# Antibody Fv variants against a PhnB-like domain-containing protein

The target was a PhnB-like domain-containing protein from Pseudomonadota.

Target sequence: MRLTNYLIFNGNAEAAFKFYEQCLRGKITTMMRFGEAPGCENMPAQTRDWLIHVRLEIGDQVLLASDCPPDRPYDGIKGCSVSIQIHDQAQGERIFNALKENGTVQMPYEKTFWAERFGMLVDQFGVPWMINCEKDR

Starting Fv, numbered sequentially along each chain: VH: EVQLVQSGAEVKKPGSSVKVSCKASGGSSIVVLISWVRQAPGQGLEWMGGILPIIGSINYAQKFQGRVTITADESTSTAYMELSSLRSEDTAVYYCARMDLETKDIYFSWGQGTLVTVSS VL: NFMLTQPHSVSESPGKTVTISCTRSSGSIGSSYVYWYQQRPGSAPTTVIYRNDERPSGVPDRFSGSIDSSSNSASLTISGLKTEDEADYYCQSAGDEFLSYVFGGGTKLTVL

Computed backbone of the complex, before any changes:
């Protein structure tokens, strides 16, 4: 059994995942547009290039996403965060600084009573992140 | 090499409802398109409706609007089609077709079909 | 939605080539992908061509698909006909709405 985050965007999943590919040094392995899938080709022109599915691999971990079709309501990404657990303080700082670009820092990446470093942000695409550099055992 | 297994044949009376299930095995994707297609005896394939469960999108053919309900249970990889107010002309083999959007070779795999007979 | 019109039946001898047409009534055939399904008697359909001209693994290369914009049609071509190719064949495209599909009326192929 494996748990995986599946994110829903509002037409900008491609831009978001290309950004995450760089920030997290991952690899996009699948990218499918609505216009490429049977039954989806006759959508409005602006939405044919939106992603019905995208897969980003980061080592043995994955992130998945779709764009919400324009005929459905979109409420944003709320009430959750993608949490990155690491032991390397410098790696955590690089990732935090990369993800925060044009985003909003909710908690700066600093020492806390439970972590060597911990930070929270909402990125430019509205995705909430946590970077947790765990204490040594 | 996803295999689709549908529920067994049913005999129904006019005015009743039928609910056909379609369970996928051998695939792990939750990003799927599911379509329901029927075939009356000696006739061609007739599209009934489809669903993209991950984003909650559903569409029904106009002919079946108001009588058909398509649902999916992603946790069990099972789709359902319910057809209400059955008539004798609803006697057909009902197929599910499933497409996995996480592969590069994107096409429908078909279930074995479910015969629904509507008679008094 | 539009209609996809196929010949009701075609026949040809073993070893020969047959072409089954699929003509779209309105809008361009090239506006969406065309899929082809084979249905042997008593069996479920199986995909033999997807995305106009691509074959699933296990489908012989004697099956091919093509698009002809001038006649607004798609074609399934089966060369080197074998008796096991005797089946009904259906074309399919996306309909005008999201998640909708249009099937052709089907063509019965007889191999004499």
């Amino acid at each position: 059994m494996r748990l995986t985050n599946y994110l829903i965007f509002n037409g900008n999943a491609e831009a978001a995942f290309k950004f995450y590919e760089q920030c997290l040094r991952g690899k996009i392995t699948t990218m499918m547009r609505f216009g490429e899938a049977p039954g989806c080709e006759n959508m409005p022109a602006q939405t044919r290039d939106w992603l019905i599915h995208v897969r980003l691999e980061i080592g043995d971990q994955v992130l998945l996403a779709s764009d919400c079709p324009p005929d459905r309501p979109y409420d944003g990404i709320k009430g959750c965060s993608v949490s990155i657990q690491i032991h390397d303080q410098a790696q955590g700082e690089r990732i935090f600084n990369a993800l925060k670009e044009n985003g909003t820092v909710q908690m700066p990446y600093e020492k806390t009573f439970w972590a060597e470093r911990f930070g929270m942000l909402v990125d430019q695409f509205g995705v909430p992140w946590m970077i947790n550099c765990e204490k040594d055992r | 090499e996803v295999q689709l297994v549908q529920s067994g044949a049913e005999v129904k009376k006019p005015g009743s409802s039928v609910k056909v299930s379609c369970k996928a095995s051998g695939g792990s994707s939750i990003v799927v398109l599911i379509s329901w297609v029927r075939q009356a005896p000696g006739q061609g394939l007739e599209w009934m409706g489809g669903i993209l469960p991950i984003i909650g999108s559903i569409n029904y053919a106009q002919k079946f609007q108001g009588r058909v309900t398509i649902t999916a249970d992603e946790s069990t990889s099972t789709a359902y089609m319910e057809l209400s107010s059955l008539r004798s002309e609803d006697t057909a083999v009902y197929y599910c077709a499933r497409m996995d959007l996480e592969t590069k070779d994107i096409y429908f795999s078909w279930g074995q079909g479910t015969l629904v007979t509507v008679s008094s | 939605n539009f209609m996809l019109t196929q010949p009701h039946s075609v026949s040809e001898s073993p070893g020969k080539t047959v072409t089954i047409s699929c003509t779209r009534s309105s809008g361009s055939i090239g506006s969406s992908y065309v899929y082809w399904y084979q249905q042997r008697p008593g069996s479920a359909p199986t995909t033999v061509i997807y995305r106009n001209d691509e074959r699933p693994s296990g489908v012989p290369d004697r099956f091919s698909g093509s698009i002809d914009s001038s006649s607004n049609s798609a074609s399934l071509t089966i060369s080197g006909l074998k008796t096991e190719d005797e089946a009904d064949y259906y074309c399919q495209s996306a309909g005008d709405e999201f998640l909708s599909y249009v099937f052709g009326g089907g063509t019965k192929l007889t191999v004499l």

All structures and outcomes described here were computed with a model and, though plausible, have not been checked by experiment.

1. The first design carried VH p.Ile54Leu in CDR-H2, where the isoleucine rested against Tyr6 in a target strand. It ranked worse than the starting Fv, which remained the working design. The model could not place the variant reliably, so its contacts offered no explanation. Since the two side chains are equal in size and similarly hydrophobic, the position of the branch may have mattered.

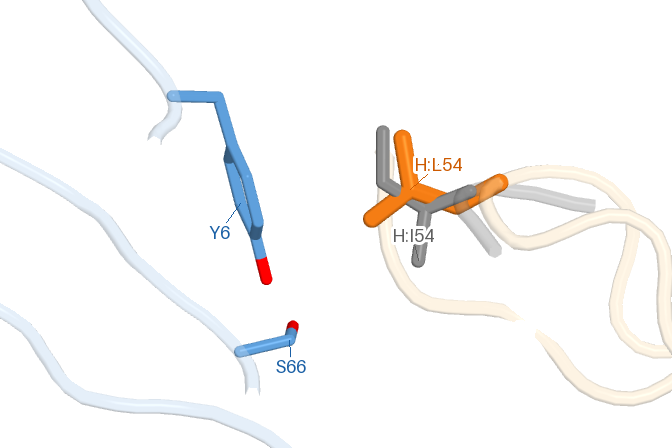
VH p.Ile54Leu, with the old side chain in gray, the new one in orange, and target Tyr6 and Ser66 in blue. In every panel, a dashed line is a polar contact in that particular model; the text goes by what most predictions agree on, which may be fewer bonds.

2. VH p.Ile55Phe replaced the next residue, which lay against target Pro69 and made a backbone hydrogen bond to target Arg72. Computed binding went up, and this became the working design. The phenylalanine kept both interactions and also reached target Ile8, Ser66 and Cys68. Its ring probably covered surface that isoleucine could not span, outweighing the loss of hydrogen bonds from VH Gly56 to target Arg72 and from VH Glu102 to target His53.

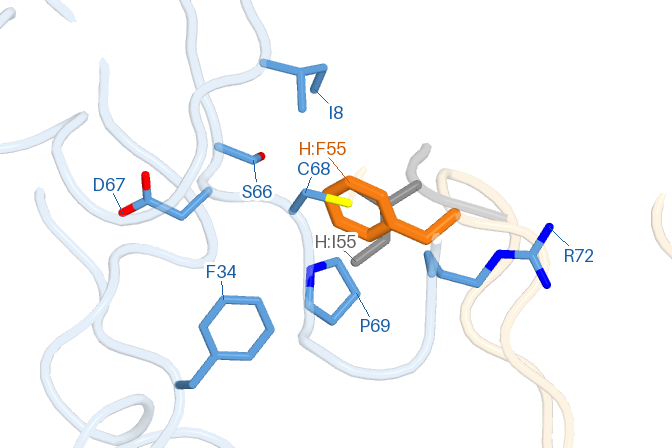
VH p.Ile55Phe with target Ile8, Ser66, Cys68, Pro69 and Arg72.

3. This design combined VL p.Tyr33Ile and VL p.Tyr35Phe in CDR-L1. VL Tyr33 contacted target Glu36 and Glu41, with a backbone hydrogen bond to the latter, while VL Tyr35 met target Pro38. The pair was predicted to be neutral and was not retained. The isoleucine kept the hydrogen bond and lay against target Glu36 and Pro38, and the phenylalanine stayed on that proline. Neither tyrosine hydroxyl appeared essential.

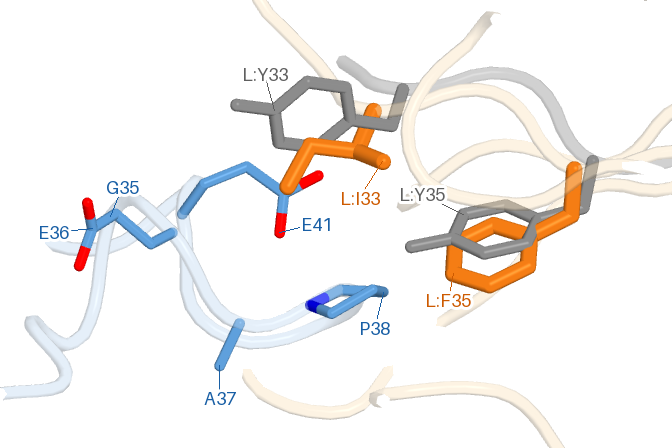
VL p.Tyr33Ile and VL p.Tyr35Phe beside target Glu36, Pro38 and Glu41.

4. In CDR-L3, VL p.Ala94His was paired with VL p.Asp96Thr. The alanine had only grazed target Gly39 and Glu41, as the aspartate had target Asn42. The predicted effect was negative, and both substitutions were dropped. The histidine contacted target Pro38, Gly39 and Glu41 and hydrogen-bonded to the glutamate, while the threonine stayed peripheral. However, VL Tyr33 lost its hydrogen bond, VL Tyr35 left target Pro38, and VL Phe98 left target Met43. The larger histidine may have displaced its neighbors, although neither substitution was tested alone.

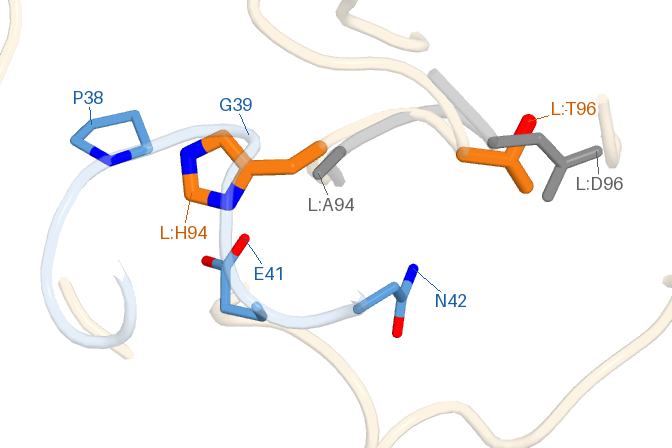
VL p.Ala94His and VL p.Asp96Thr with target Pro38, Gly39, Glu41 and Asn42.

5. VH p.Ile106Gly removed a CDR-H3 side chain that leaned on target Met32. By the model, the variant was more likely to bind, and it became the working design. The glycine made no lasting contact, but VH Lys104 now met target Met32 and VL Ala94 settled against target Gly39. Removing a bulky, branched group may have let the surrounding loops fit more comfortably.

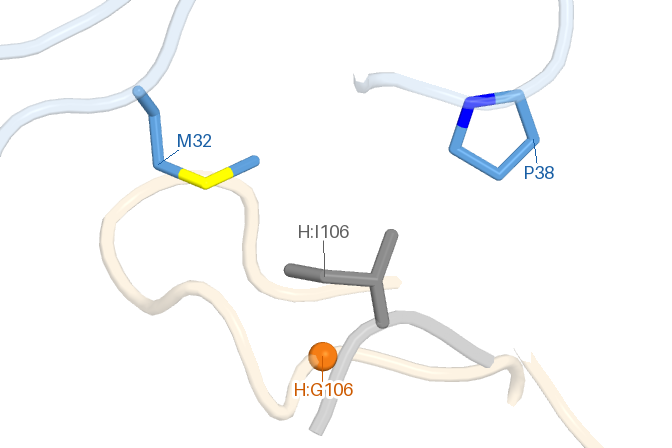
VH p.Ile106Gly near target Met32 and Pro38.

6. VH p.Ile54Thr put a smaller, polar residue in place of the isoleucine on target Tyr6. The substitution was predicted to be deleterious, so isoleucine stayed. Threonine had no persistent hold on the target. VH Leu33 and VH Phe108 gained contact with target Pro38, but other VH contacts with target Met32, Ile52 and Cys68 were lost. Together with design 1, this suggested that the site needed both the hydrophobic bulk and the β-branched shape of isoleucine.

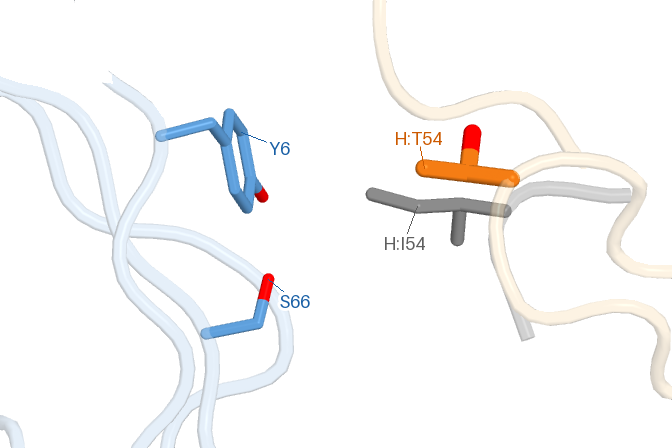
VH p.Ile54Thr beside target Tyr6 and Ser66.

7. VH p.Lys104Arg changed a CDR-H3 lysine that lay along target Met32 and formed a salt bridge with target Glu36. Computed binding was essentially unchanged, and the working design kept its lysine. Arginine reproduced both interactions, presumably because it also carries a positive charge at the end of a flexible hydrocarbon chain.

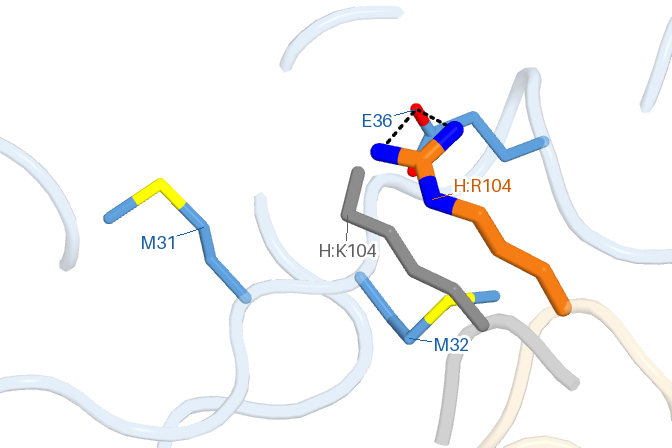
VH p.Lys104Arg with target Met31, Met32 and Glu36.

8. VL p.Glu97Tyr and VL p.Leu99Tyr were introduced together in CDR-L3. The glutamate sat at the fringe of target Gly39 and Asn42, and the leucine shared a main-chain hydrogen bond with that glycine. The design ranked about level with the working design and was set aside. The hydrogen bond, which needs no particular side chain, survived. VL Tyr99 reached target Cys40, VL Phe98 shifted from that cysteine to target Pro70, and VH Phe55 lost target Cys68. Gains and losses apparently canceled.

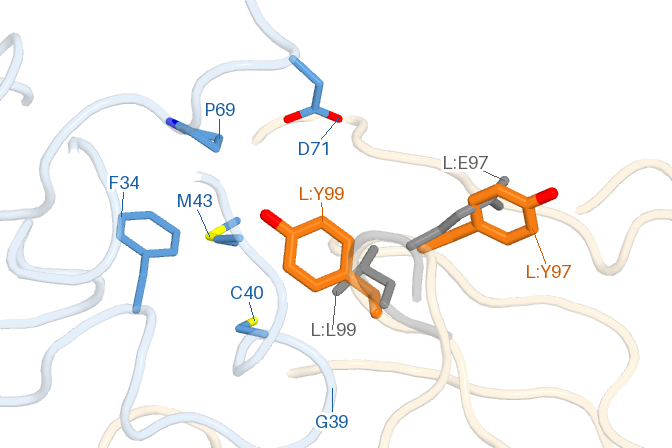
VL p.Glu97Tyr and VL p.Leu99Tyr with target Phe34, Gly39, Cys40 and Met43.

9. VL p.Tyr101Leu replaced a CDR-L3 tyrosine that covered target Gly39 and hydrogen-bonded to the backbone of target Pro38. The predicted effect was neutral, leaving the working design as it was. Leucine made a nonpolar contact with the proline in place of the hydrogen bond. VH Leu33 and VH Leu52 gained contacts while VH Val31 and VH Lys104 lost some, so repacking may have offset the missing bond.

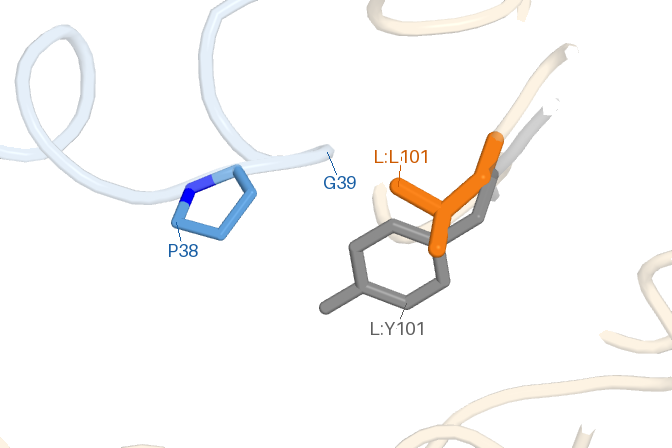
VL p.Tyr101Leu beside target Pro38 and Gly39.

10. VH p.Glu102Ile altered the CDR-H3 residue lying against His53 in a target strand. Computed binding went down, and the glutamate was retained. Isoleucine still touched the histidine, but VH Val31 no longer did, and VH Phe55 lost target Cys68. A hydrophobic, β-branched residue probably suited this spot less well than a longer, flexible one with a polar tip.

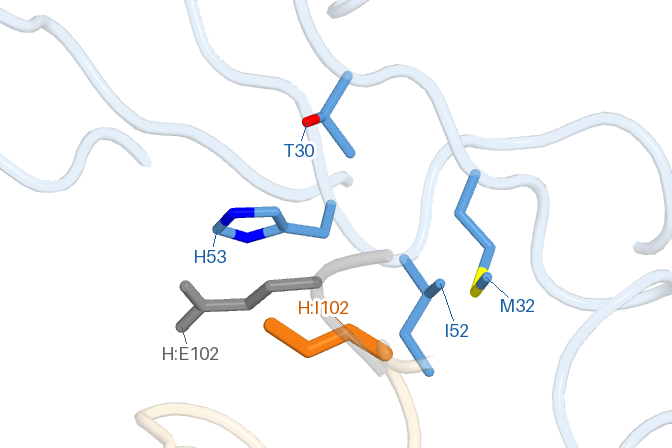
VH p.Glu102Ile with target Thr30, Met32, Ile52 and His53.

11. This design joined VH p.Met99Val in CDR-H3 with VL p.Tyr101Leu. The methionine rested on target Pro38, and the tyrosine bonded to that proline's backbone and covered target Gly39. The combination was predicted to be beneficial, and both substitutions entered the working design. Valine kept the proline contact, whereas the leucine only skimmed the loop. VH Phe108 reached target Pro38, VH Leu52 met target Ile52, and VL Ser31 gained a backbone hydrogen bond to target Arg48, although other contacts lapsed, including that of VH Phe55 with target Ile8. Because the leucine alone had been neutral, the compact valine probably helped, either by itself or in concert with it.

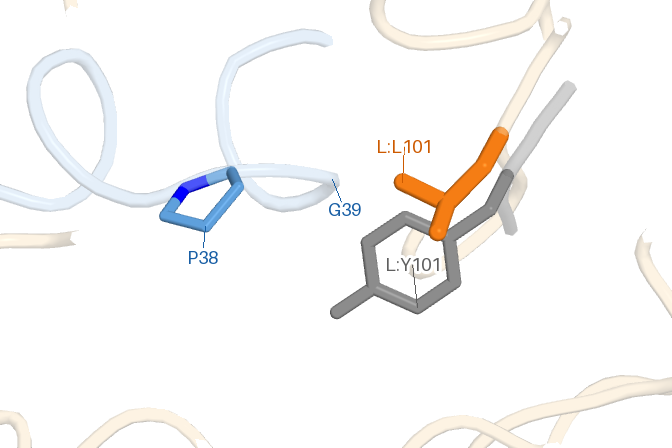
VL p.Tyr101Leu in design 11, with target Pro38 and Gly39.

12. VH p.Glu102Gln exchanged the glutamate on target His53 for its uncharged amide. By the model, binding was about as likely as before, and the substitution was not adopted. Glutamine maintained the histidine contact, while VL Tyr33 slipped off target Glu41. Read alongside design 10, the result suggested that shape and polarity mattered more here than negative charge.

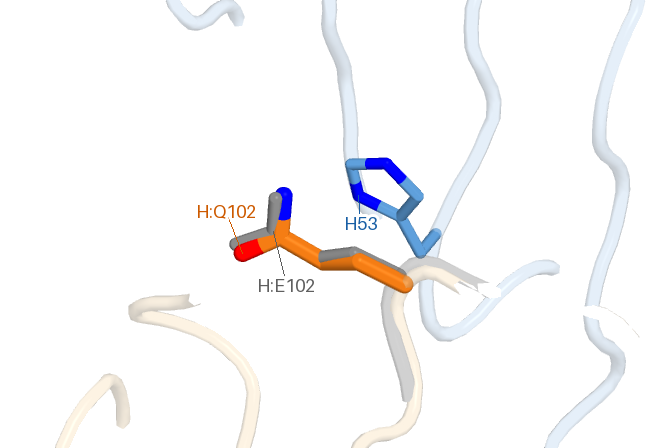
VH p.Glu102Gln beside target His53.

13. VH p.Gly106Ala added a methyl group where glycine was only marginally in reach of target Met32, Glu36 and Pro38. The variant ranked about the same, so glycine remained. Alanine contacted target Met32, and VL Arg51 ceased to rest against target Glu36. The position seemed to accept either small residue, implying that the drawback of isoleucine had been its bulk.

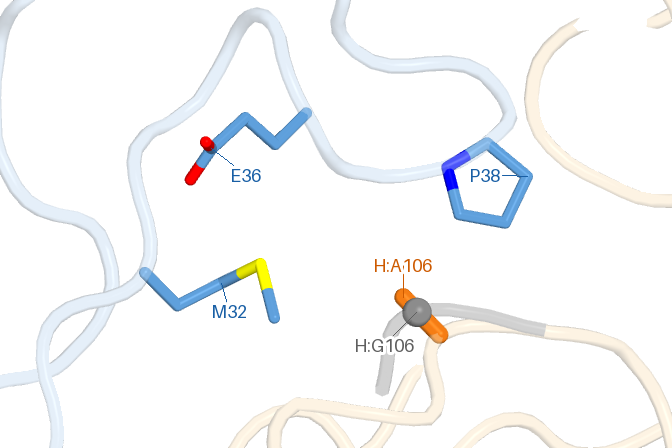
VH p.Gly106Ala with target Met32, Glu36 and Pro38.

14. VH p.Leu33Ile in CDR-H1, VH p.Gly56Asp in CDR-H2 and VL p.Phe98Thr in CDR-L3 were made together. The leucine had brushed target Pro38 and Cys40, and the glycine target Arg72, while the phenylalanine lay against target Phe34, Cys40 and Met43. The predicted effect was positive, and all three were carried forward. Both VH positions stayed at the margin, and the threonine kept only target Met43. VH Phe55 regained target Ile8 and VL Ala94 regained target Gly39, but VL Arg51 lost its hydrogen bond to the backbone of target Glu36. Attraction between the aspartate and target Arg72, or reduced crowding in CDR-L3, might have contributed, but no salt bridge appeared and the effects could not be separated.

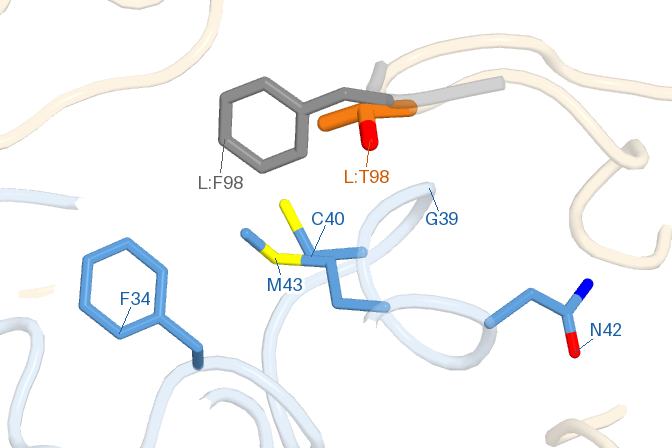
VL p.Phe98Thr with target Phe34, Cys40 and Met43.

15. VL p.Asp96Asn removed the charge from a CDR-L3 residue in slight contact with target Asn42. Computed binding held steady, and the aspartate was kept. Asparagine was just as loosely engaged, suggesting that charge counted for little at this edge of the interface.

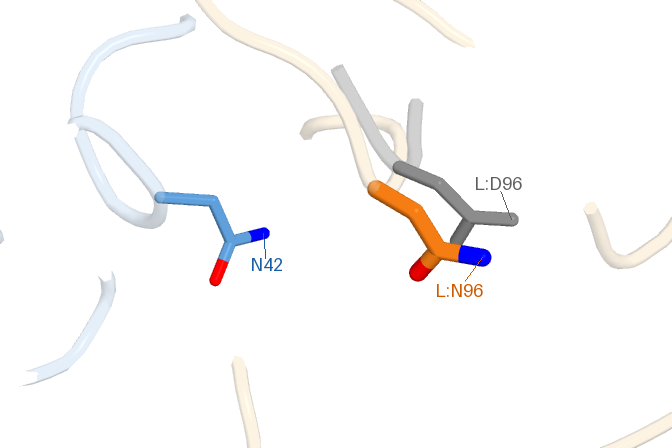
VL p.Asp96Asn near target Asn42.

16. VH p.Phe108Trp enlarged a CDR-H3 ring that sat against target Pro38. The substitution was predicted to be neutral and was not taken up. Tryptophan met the same proline without finding another partner, so phenylalanine probably already covered the available surface.

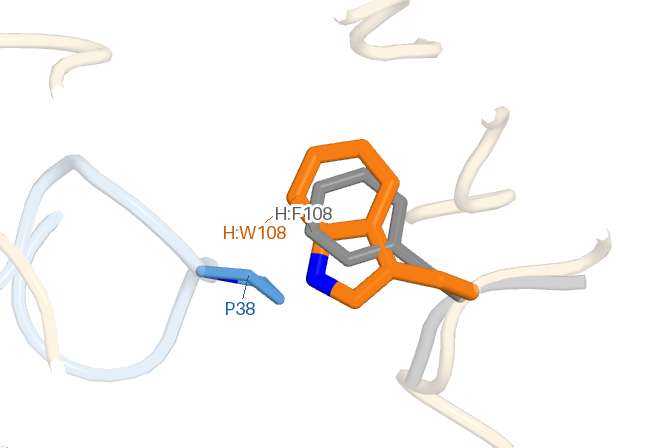
VH p.Phe108Trp beside target Pro38.

Design 14 was the best overall. It ranked far better than the starting Fv, and its interface was predicted with confidence. It carried p.Leu33Ile, p.Ile55Phe, p.Gly56Asp, p.Met99Val and p.Ile106Gly in VH, with p.Phe98Thr and p.Tyr101Leu in VL.

Final Fv: VH: EVQLVQSGAEVKKPGSSVKVSCKASGGSSIVVIISWVRQAPGQGLEWMGGILPIFDSINYAQKFQGRVTITADESTSTAYMELSSLRSEDTAVYYCARVDLETKDGYFSWGQGTLVTVSS VL: NFMLTQPHSVSESPGKTVTISCTRSSGSIGSSYVYWYQQRPGSAPTTVIYRNDERPSGVPDRFSGSIDSSSNSASLTISGLKTEDEADYYCQSAGDETLSLVFGGGTKLTVL

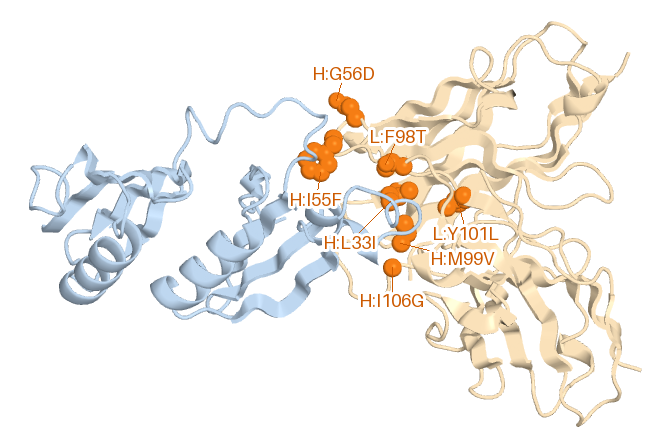
The whole final complex, with the target in pale blue, the Fv in pale orange, and side chains that differ from the start as orange spheres.

Against the target's strands and the adjoining loop, the predictions favored hydrophobic side chains of well-matched shape. VH position 54 was best served by isoleucine, which joined VH Ile30 and VH Val31 on target Tyr6. VH position 55 favored phenylalanine, spanning target Ile8 and Ser66 to Pro69. VH Leu52 and VH Leu101 covered target Ile52, the latter also reaching target Met32 and Ala37. Beside target His53, VH position 102 preferred a flexible polar residue, either glutamate or glutamine.

Around the target loop from Pro38 to Met43, the predictions favored close but uncrowded packing. VH Val99, VH Phe108 and VL Tyr35 gave the proline a nonpolar surround, while VL Ser32, VL Tyr33 and the small VL Ala94 met target Glu41. The backbones of VL Gly95 and VL Leu99 hydrogen-bonded to target Asn42 and Gly39, respectively, and VH position 106 did best with glycine or alanine.

The choices to avoid, by the model, were leucine or threonine at VH 54, isoleucine at VH 102 or VH 106, and histidine at VL 94 combined with threonine at VL 96. Added contacts brought no predicted gain in several designs where neighboring residues lost theirs.